Computed mutations in an antibody Fv against an HTH cro/C1-type domain-containing protein from Desulforamulus

The target is an HTH cro/C1-type domain-containing protein from Desulforamulus, and the binder is an antibody Fv with a heavy chain (HC) and a light chain (LC).

Target sequence: MVMQLRSLLKHIVDDRGLSIQQVAKDIDYDINAVEELYYDEMDCYPRELVAKLCTYLGIPVSDLFGLEGE

Starting design: VH: QVQLVQSGAEVKKPGASVKVSCKASGYNFRDHRINWVRQATGQGLEWMGGMAPYSGKAGYAQKFQGRVTMTTNTAISTAYMELSSLRSEDTAVYYCVRKAHKYRGKVVLYYYDPWGQGTLVTVSS VL: QSVLTQPPSASGTPGQRVTISCSGSSSNIGIGGVSWYQQLPGTAPKLLIYSNNNRPSGVPDRFSGSKSGTSASLAIGGLQSEDEADYYCAATPSGSRHVWVFGGGTRLTVL

Every structure, contact and effect on binding described here comes from a structure prediction model, not from a laboratory test. Residues are numbered sequentially along each chain as shown.

The first variant carries one mutation in the second light-chain loop, LC Asn53 to Ser. It is predicted to bind about as tightly as the starting design, which remains the best design so far. Asn53 hydrogen-bonds to the target's Glu70, while the shorter Ser53 hardly reaches it. HC Leu109 picks up packing against the target's Gly69. The lost hydrogen bond probably contributes little to the predicted binding.

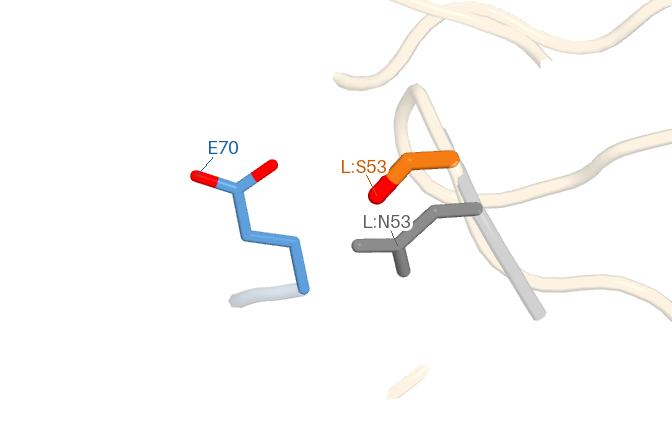
LC Asn53 (gray) to Ser (orange), with the target's Glu70 in blue. Throughout, dashed lines are the polar contacts of just the one model drawn; the discussion ignores those that don't recur across predictions.

The next variant has three mutations: HC Tyr54 to Leu, HC Leu109 to Met and LC Pro93 to Leu. Together they are predicted to bind more weakly, so the starting design stays in place. Before the change, HC Tyr54 lies against the target's Glu35, Tyr39 and Glu41, HC Leu109 packs on Glu70, and LC Pro93 only just meets Gln4. The model doesn't settle on a dependable placement for the variant, so its new contacts can't be read. Losing the aromatic ring of Tyr54 may matter, but the three mutations can't be separated.

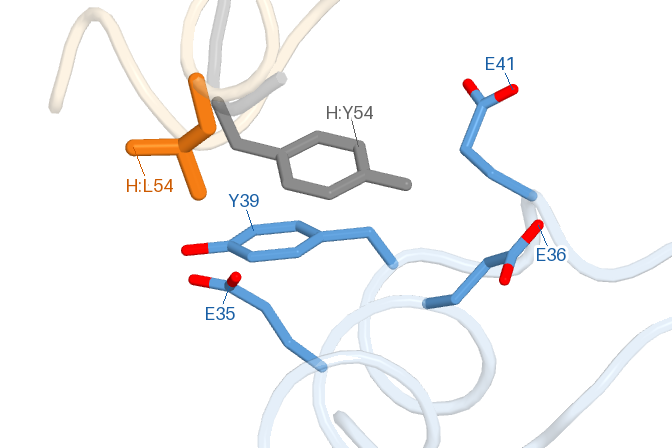
HC Tyr54 to Leu, laid onto the earlier design's pose, with the target's Glu35, Glu36, Tyr39 and Glu41.

A single mutation follows in the first light-chain loop, LC Gly33 to Trp. This variant is predicted to bind more tightly and becomes the best design so far. Gly33 has no side chain and makes no lasting contact with the target. Trp33 packs against the target's Met1, Met3, Glu68, Gly69 and Glu70, and hydrogen-bonds to Glu68. Nearby, LC Ser94 and the backbone of LC Gly95 also gain hydrogen bonds to Glu68. There is a cost: LC Arg97 loses its salt bridge with Asp40, and LC His98 its hydrogen bond to Glu41. The likely reason for the gain is that a large aromatic side chain now covers a surface that glycine left bare.

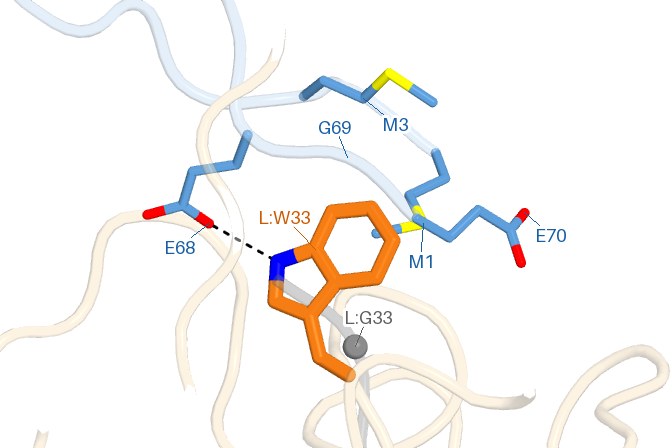
LC Gly33 to Trp, with the target's Met1, Met3, Glu68, Gly69 and Glu70.

Built on the Trp33 design, the next variant combines LC Asn52 to Leu, LC Asn54 to Asp and LC Arg97 to Ser. It is predicted to bind far more weakly, and the Trp33 design is kept. Asn52 and Asn54 each sit at the edge of Glu70 with little contact. Arg97 does more: its side chain hydrogen-bonds to the backbone of the target's Asp40 and forms a salt bridge with Asp43, although it also lies near the like-charged Arg6. No reliable pose emerges for the variant. Removing the positive charge at 97 is a plausible cause, but the other two mutations may share in the loss.

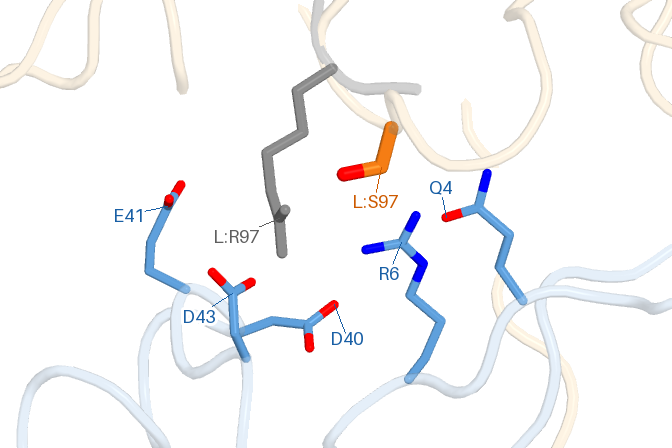
LC Arg97 to Ser, with the target's Gln4, Arg6, Asp40, Glu41 and Asp43.

HC Tyr110 to Asp, in the third heavy-chain loop, is tried alone. It is predicted to bind more tightly, and Asp110 joins Trp33 in the best design so far. Tyr110 hydrogen-bonds to the target's Arg6 and packs on Arg6 and Glu68. Asp110 forms a salt bridge with Arg6 instead, though it sits close to the like-charged Glu68. Around it, LC Arg97 now packs on Arg6 and moves its salt bridge from Asp43 to Asp40. LC Ser94 gains a hydrogen bond to the backbone of Val2, while the backbone hydrogen bond from LC Gly95 to Glu68 is lost. The attraction of opposite charges at Arg6 probably outweighs the repulsion from Glu68.

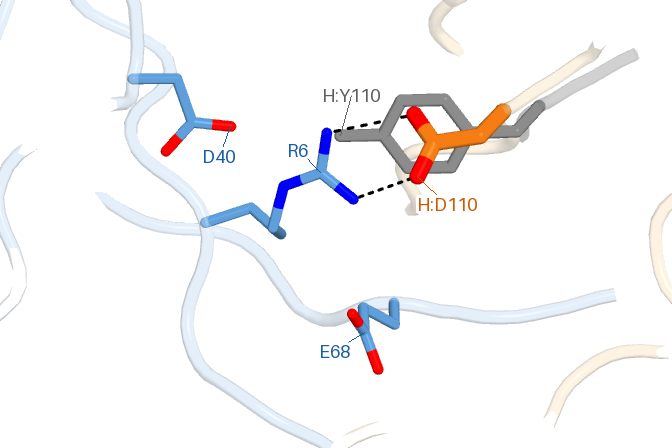
HC Tyr110 to Asp, with the target's Arg6, Asp40 and Glu68.

Three mutations come together next: HC Ala52 to Trp, LC Ser94 to Glu and LC Arg97 to Ser. This combination is predicted to bind far more weakly and is set aside. HC Trp52 does gain packing on the target's Glu41, where Ala52 made little contact. LC Glu94 packs on Met3 and hydrogen-bonds to the backbone of Gln4, but it gives up Ser94's hydrogen bonds to Glu68 and the Val2 backbone. LC Ser97 loses the links to Asp40. HC Arg33 and LC His98 both let go of Glu41, and LC Trp33 no longer packs on Met1. Glu94 places a negative charge near Glu68, which may hurt, but no single mutation can be blamed.

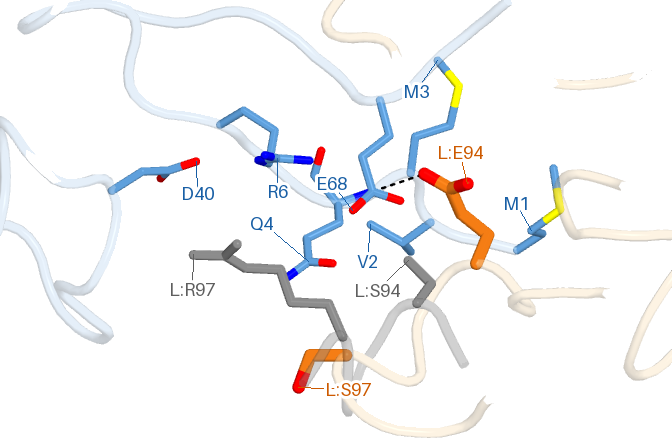
LC Ser94 to Glu and LC Arg97 to Ser, with the target's Met1, Val2, Met3, Gln4, Arg6, Asp40 and Glu68.

Position 94 is then changed by itself, LC Ser94 to Tyr. The variant is predicted to bind more weakly, so serine stays. Ser94 hydrogen-bonds to Glu68 and to the backbone of Val2. Tyr94 has neither bond and packs on Val2 and Gln4 instead, while LC Trp33 loses its packing on Met3. The bulkier side chain seems a poor exchange for the small polar one.

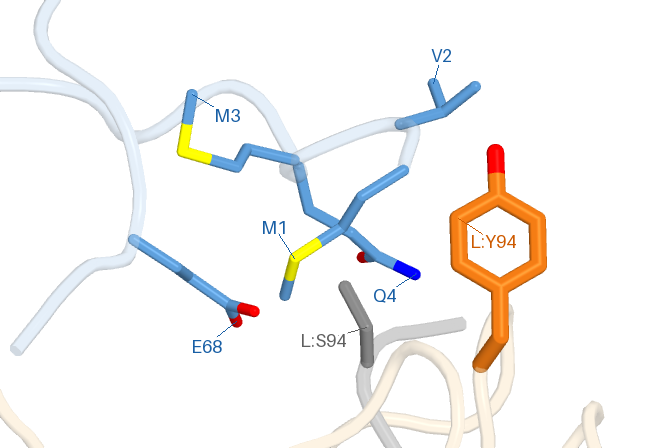
LC Ser94 to Tyr, with the target's Met1, Val2, Met3, Gln4 and Glu68.

One residue along, LC Gly95 to His is tested alone. It is predicted to bind about equally well, and the best design so far doesn't change. Gly95 has only a marginal contact with the target's Gln4, whereas His95 hydrogen-bonds to it. That extra polar contact appears to add little.

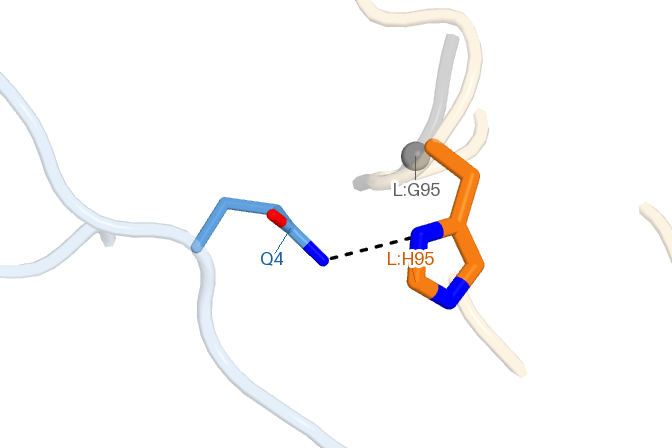
LC Gly95 to His, with the target's Gln4.

HC Val107 to Gly removes a side chain from the third heavy-chain loop. The variant is predicted to bind far more weakly, and valine is retained. Val107 packs on the target's Gly69, while Gly107 is left with only slight contact with Leu67 and Glu70. The effects spread: HC Leu109 stops packing on Glu70, and LC Trp33 loses both its packing on Glu70 and its hydrogen bond to Glu68. The loss of valine's nonpolar bulk is the likely origin.

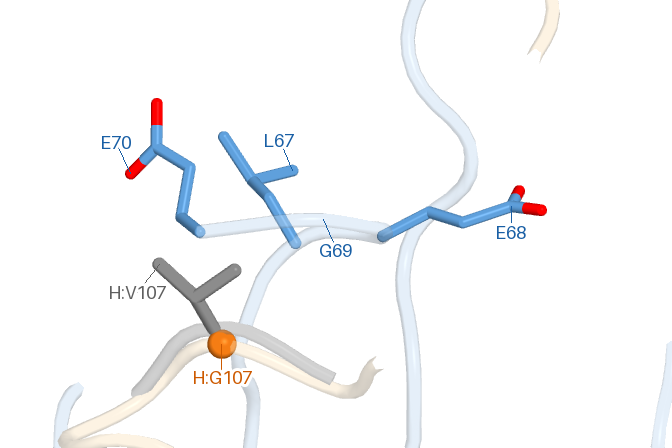
HC Val107 to Gly, with the target's Leu67, Glu68, Gly69 and Glu70.

The following variant joins HC Arg30 to Lys, LC Ile31 to Ser and LC Gly95 to Asn. It is predicted to bind more tightly, and all three mutations are carried forward beside Trp33 and Asp110. The contacts don't explain the gain. Arg30 packs on the target's Tyr39 and forms a salt bridge with Glu35, and Lys30 keeps only the packing. LC residue 31 stays at the edge of Met1, and LC residue 95 at the edge of Gln4, with little contact before or after. LC Arg97 even loses its packing on Arg6. Which mutation helps remains unknown.

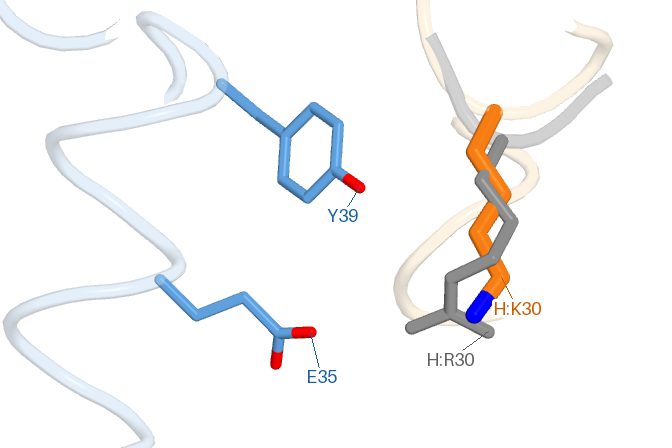
HC Arg30 to Lys, with the target's Glu35 and Tyr39.

From this new best come HC Lys30 to Ile, HC Val107 to Ile and LC Trp33 to Gly. The trio is predicted to bind far more weakly, and none of it is kept. Ile107 still packs on the target's Gly69, and HC Leu109 now does too. Ile30 has little left of the contact with Tyr39. Gly33 gives up everything Trp33 held: the packing on Met1, Met3, Glu68, Gly69 and Glu70, and the hydrogen bond to Glu68. LC Asn53 also loses its hydrogen bond to Glu70. The missing tryptophan is the most visible loss, though the mutations were not tested apart.

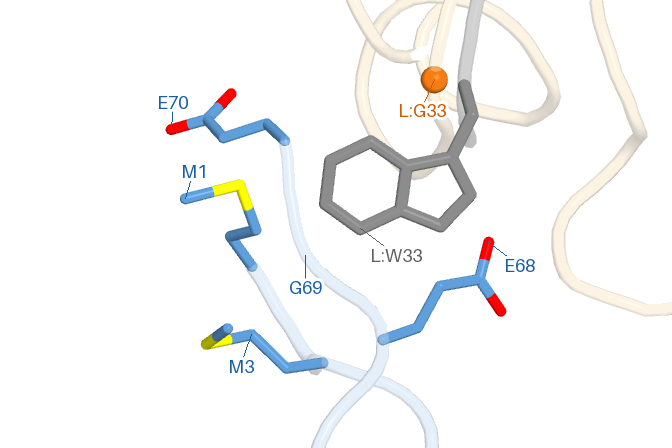
LC Trp33 to Gly, with the target's Met1, Met3, Glu68, Gly69 and Glu70.

HC Lys106 to Arg, LC Ser94 to His and LC Asn95 to Leu make up the next variant. It is predicted to bind more weakly, leaving the best design so far as it was. Arg106 keeps the salt bridge with the target's Asp63, the side-chain hydrogen bond to the backbone of Ser62 and the backbone pairing with Leu67, but trades packing on Leu8 for packing on Ser62 and Asp63. His94 keeps the bond to the Val2 backbone and adds a backbone hydrogen bond to Gln4, yet loses Glu68. Leu95 remains marginal at Gln4, and LC Trp33 loses Met3. The lost polar contact with Glu68 may contribute, but the mutations aren't separated.

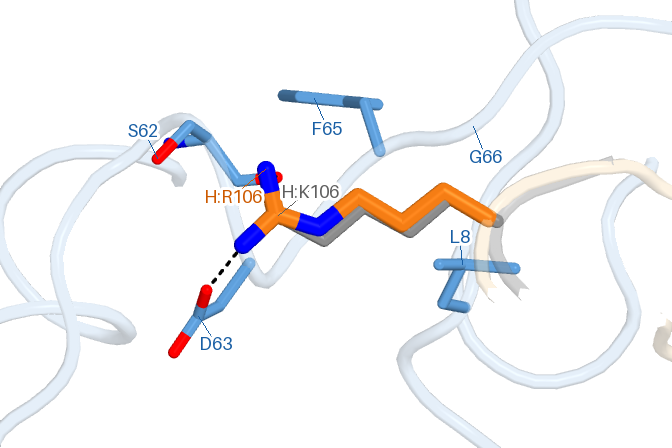
HC Lys106 to Arg, with the target's Leu8, Ser62, Asp63, Phe65 and Gly66.

A lone mutation, HC His101 to Pro, comes next. It is predicted to bind far more weakly and is dropped. His101 makes only a slight contact with the target's Arg6, and the variant has no trustworthy pose, so contacts don't account for the size of the drop. Proline's rigidity may disturb the loop that carries so many neighboring contacts.

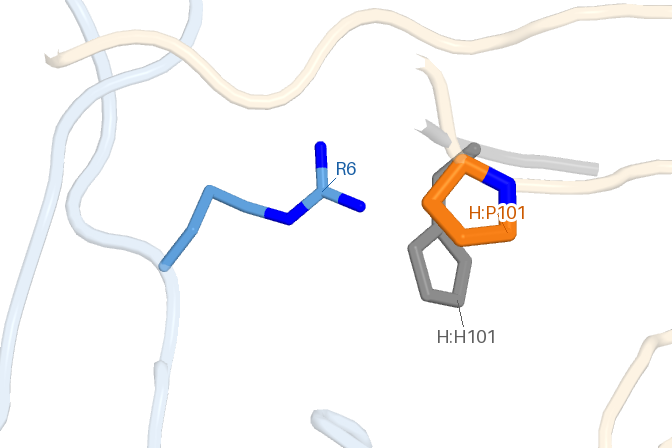
HC His101 to Pro, laid onto the earlier design's pose, with the target's Arg6.

HC Ser55 to Asn, in the second heavy-chain loop, is predicted to make no real difference to binding, so serine stays. Neither side chain has a steady contact with the target, which probably explains the indifference.

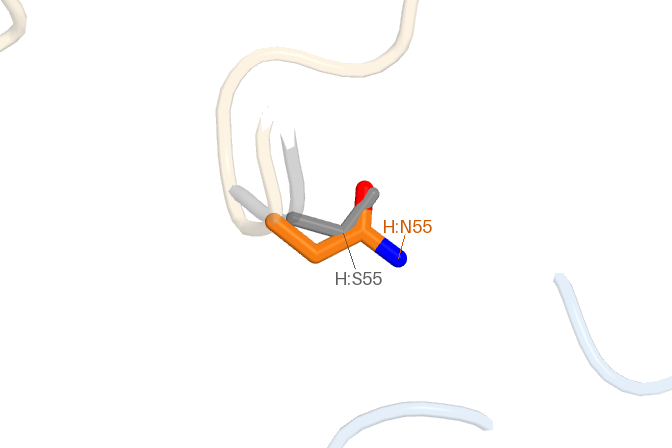
HC Ser55 to Asn, with no target residue close enough to be drawn.

Three positions change again in HC Lys30 to Ile, HC Val107 to Gly and LC Trp33 to His. The variant is predicted to bind far more weakly, and the best design so far holds. The mutations put at risk the packing of Lys30 on the target's Tyr39, that of Val107 on Gly69, and Trp33's broad contact from Met1 to Glu70. The model can't place the result with confidence. Lost nonpolar and aromatic bulk is a reasonable suspect, with the shares unknown.

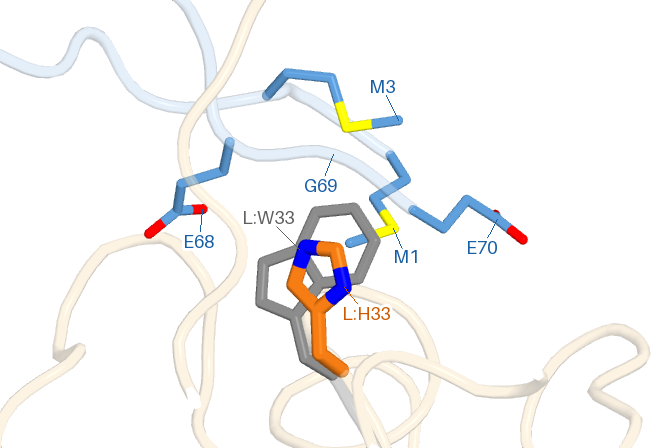
LC Trp33 to His, laid onto the earlier design's pose, with the target's Met1, Met3, Glu68, Gly69 and Glu70.

LC Ser96 to Asn is tested singly and is predicted to bind with much the same strength, so it isn't adopted. Residue 96 has no steady contact with the target in either form. LC Arg97 regains packing on the target's Arg6, apparently without much benefit.

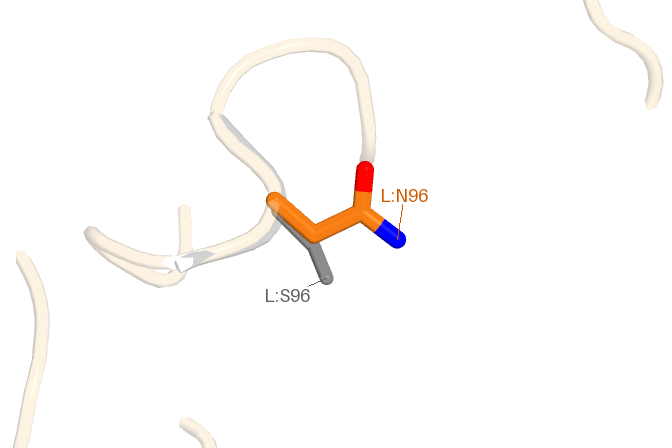
LC Ser96 to Asn, with no target residue close enough to be drawn.

Another variant unites HC Val108 to Gln, LC Trp33 to Arg and LC Arg97 to Asp. It is predicted to bind far more weakly and is rejected. Val108 packs on the target's Arg6 and pairs through its backbone with Leu67 and Gly69. Trp33 covers Met1, Met3, Glu68, Gly69 and Glu70, and Arg97 holds Asp40. The new pose is too uncertain to interpret. Reversing the charge at 97, beside Asp40, may be harmful, but the blame can't be divided.

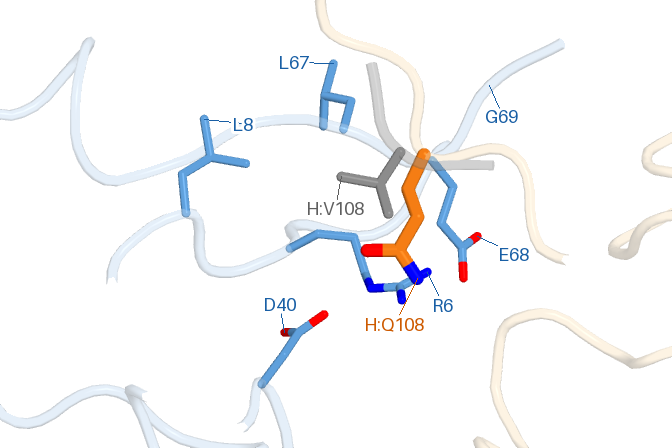
HC Val108 to Gln, laid onto the earlier design's pose, with the target's Arg6, Leu8, Asp40, Leu67, Glu68 and Gly69.

The best design overall is therefore the one carrying LC Gly33 to Trp, HC Tyr110 to Asp, HC Arg30 to Lys, LC Ile31 to Ser and LC Gly95 to Asn. It is predicted to bind far more tightly than the starting design.

Final design: VH: QVQLVQSGAEVKKPGASVKVSCKASGYNFKDHRINWVRQATGQGLEWMGGMAPYSGKAGYAQKFQGRVTMTTNTAISTAYMELSSLRSEDTAVYYCVRKAHKYRGKVVLDYYDPWGQGTLVTVSS VL: QSVLTQPPSASGTPGQRVTISCSGSSSNIGSGWVSWYQQLPGTAPKLLIYSNNNRPSGVPDRFSGSKSGTSASLAIGGLQSEDEADYYCAATPSNSRHVWVFGGGTRLTVL

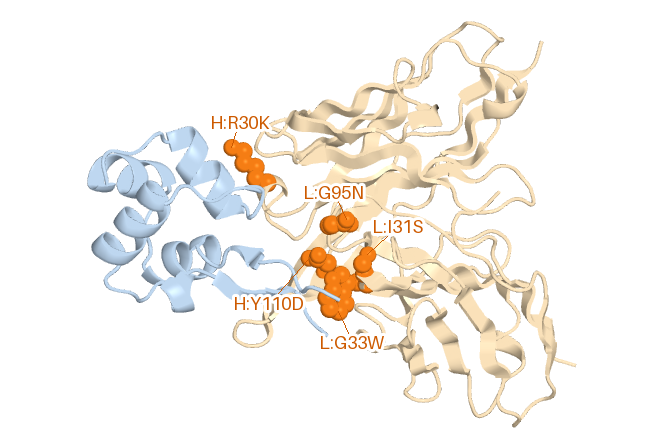
The whole final complex, target in pale blue and binder in pale orange, with the side chains that differ from the start as orange spheres.

For this target, the predictions favor a large aromatic side chain at LC 33, lying over Met1, Met3 and the stretch from Glu68 to Glu70. Tryptophan helps when added alone, and each variant that removes it does far worse, though always alongside other mutations. They favor a negative charge at HC 110 to meet Arg6, and a nonpolar side chain at HC 107 against Gly69, where glycine alone is very costly. Isoleucine keeps that packing but was tried only in company.

LC 94 is best kept small and polar, within reach of Glu68 and the Val2 backbone: tyrosine alone is worse, and glutamate and histidine appear only in losing combinations. Keeping arginine at LC 97, near Asp40, looks wise, as does keeping lysine at HC 106, near Asp63, but neither was tested alone. Lysine at HC 30 belongs to a winning group whose gain is unexplained. Proline at HC 101 is to be avoided. LC 53, LC 95, LC 96 and HC 55 tolerated the single changes tried, so they offer freedom more than predicted affinity.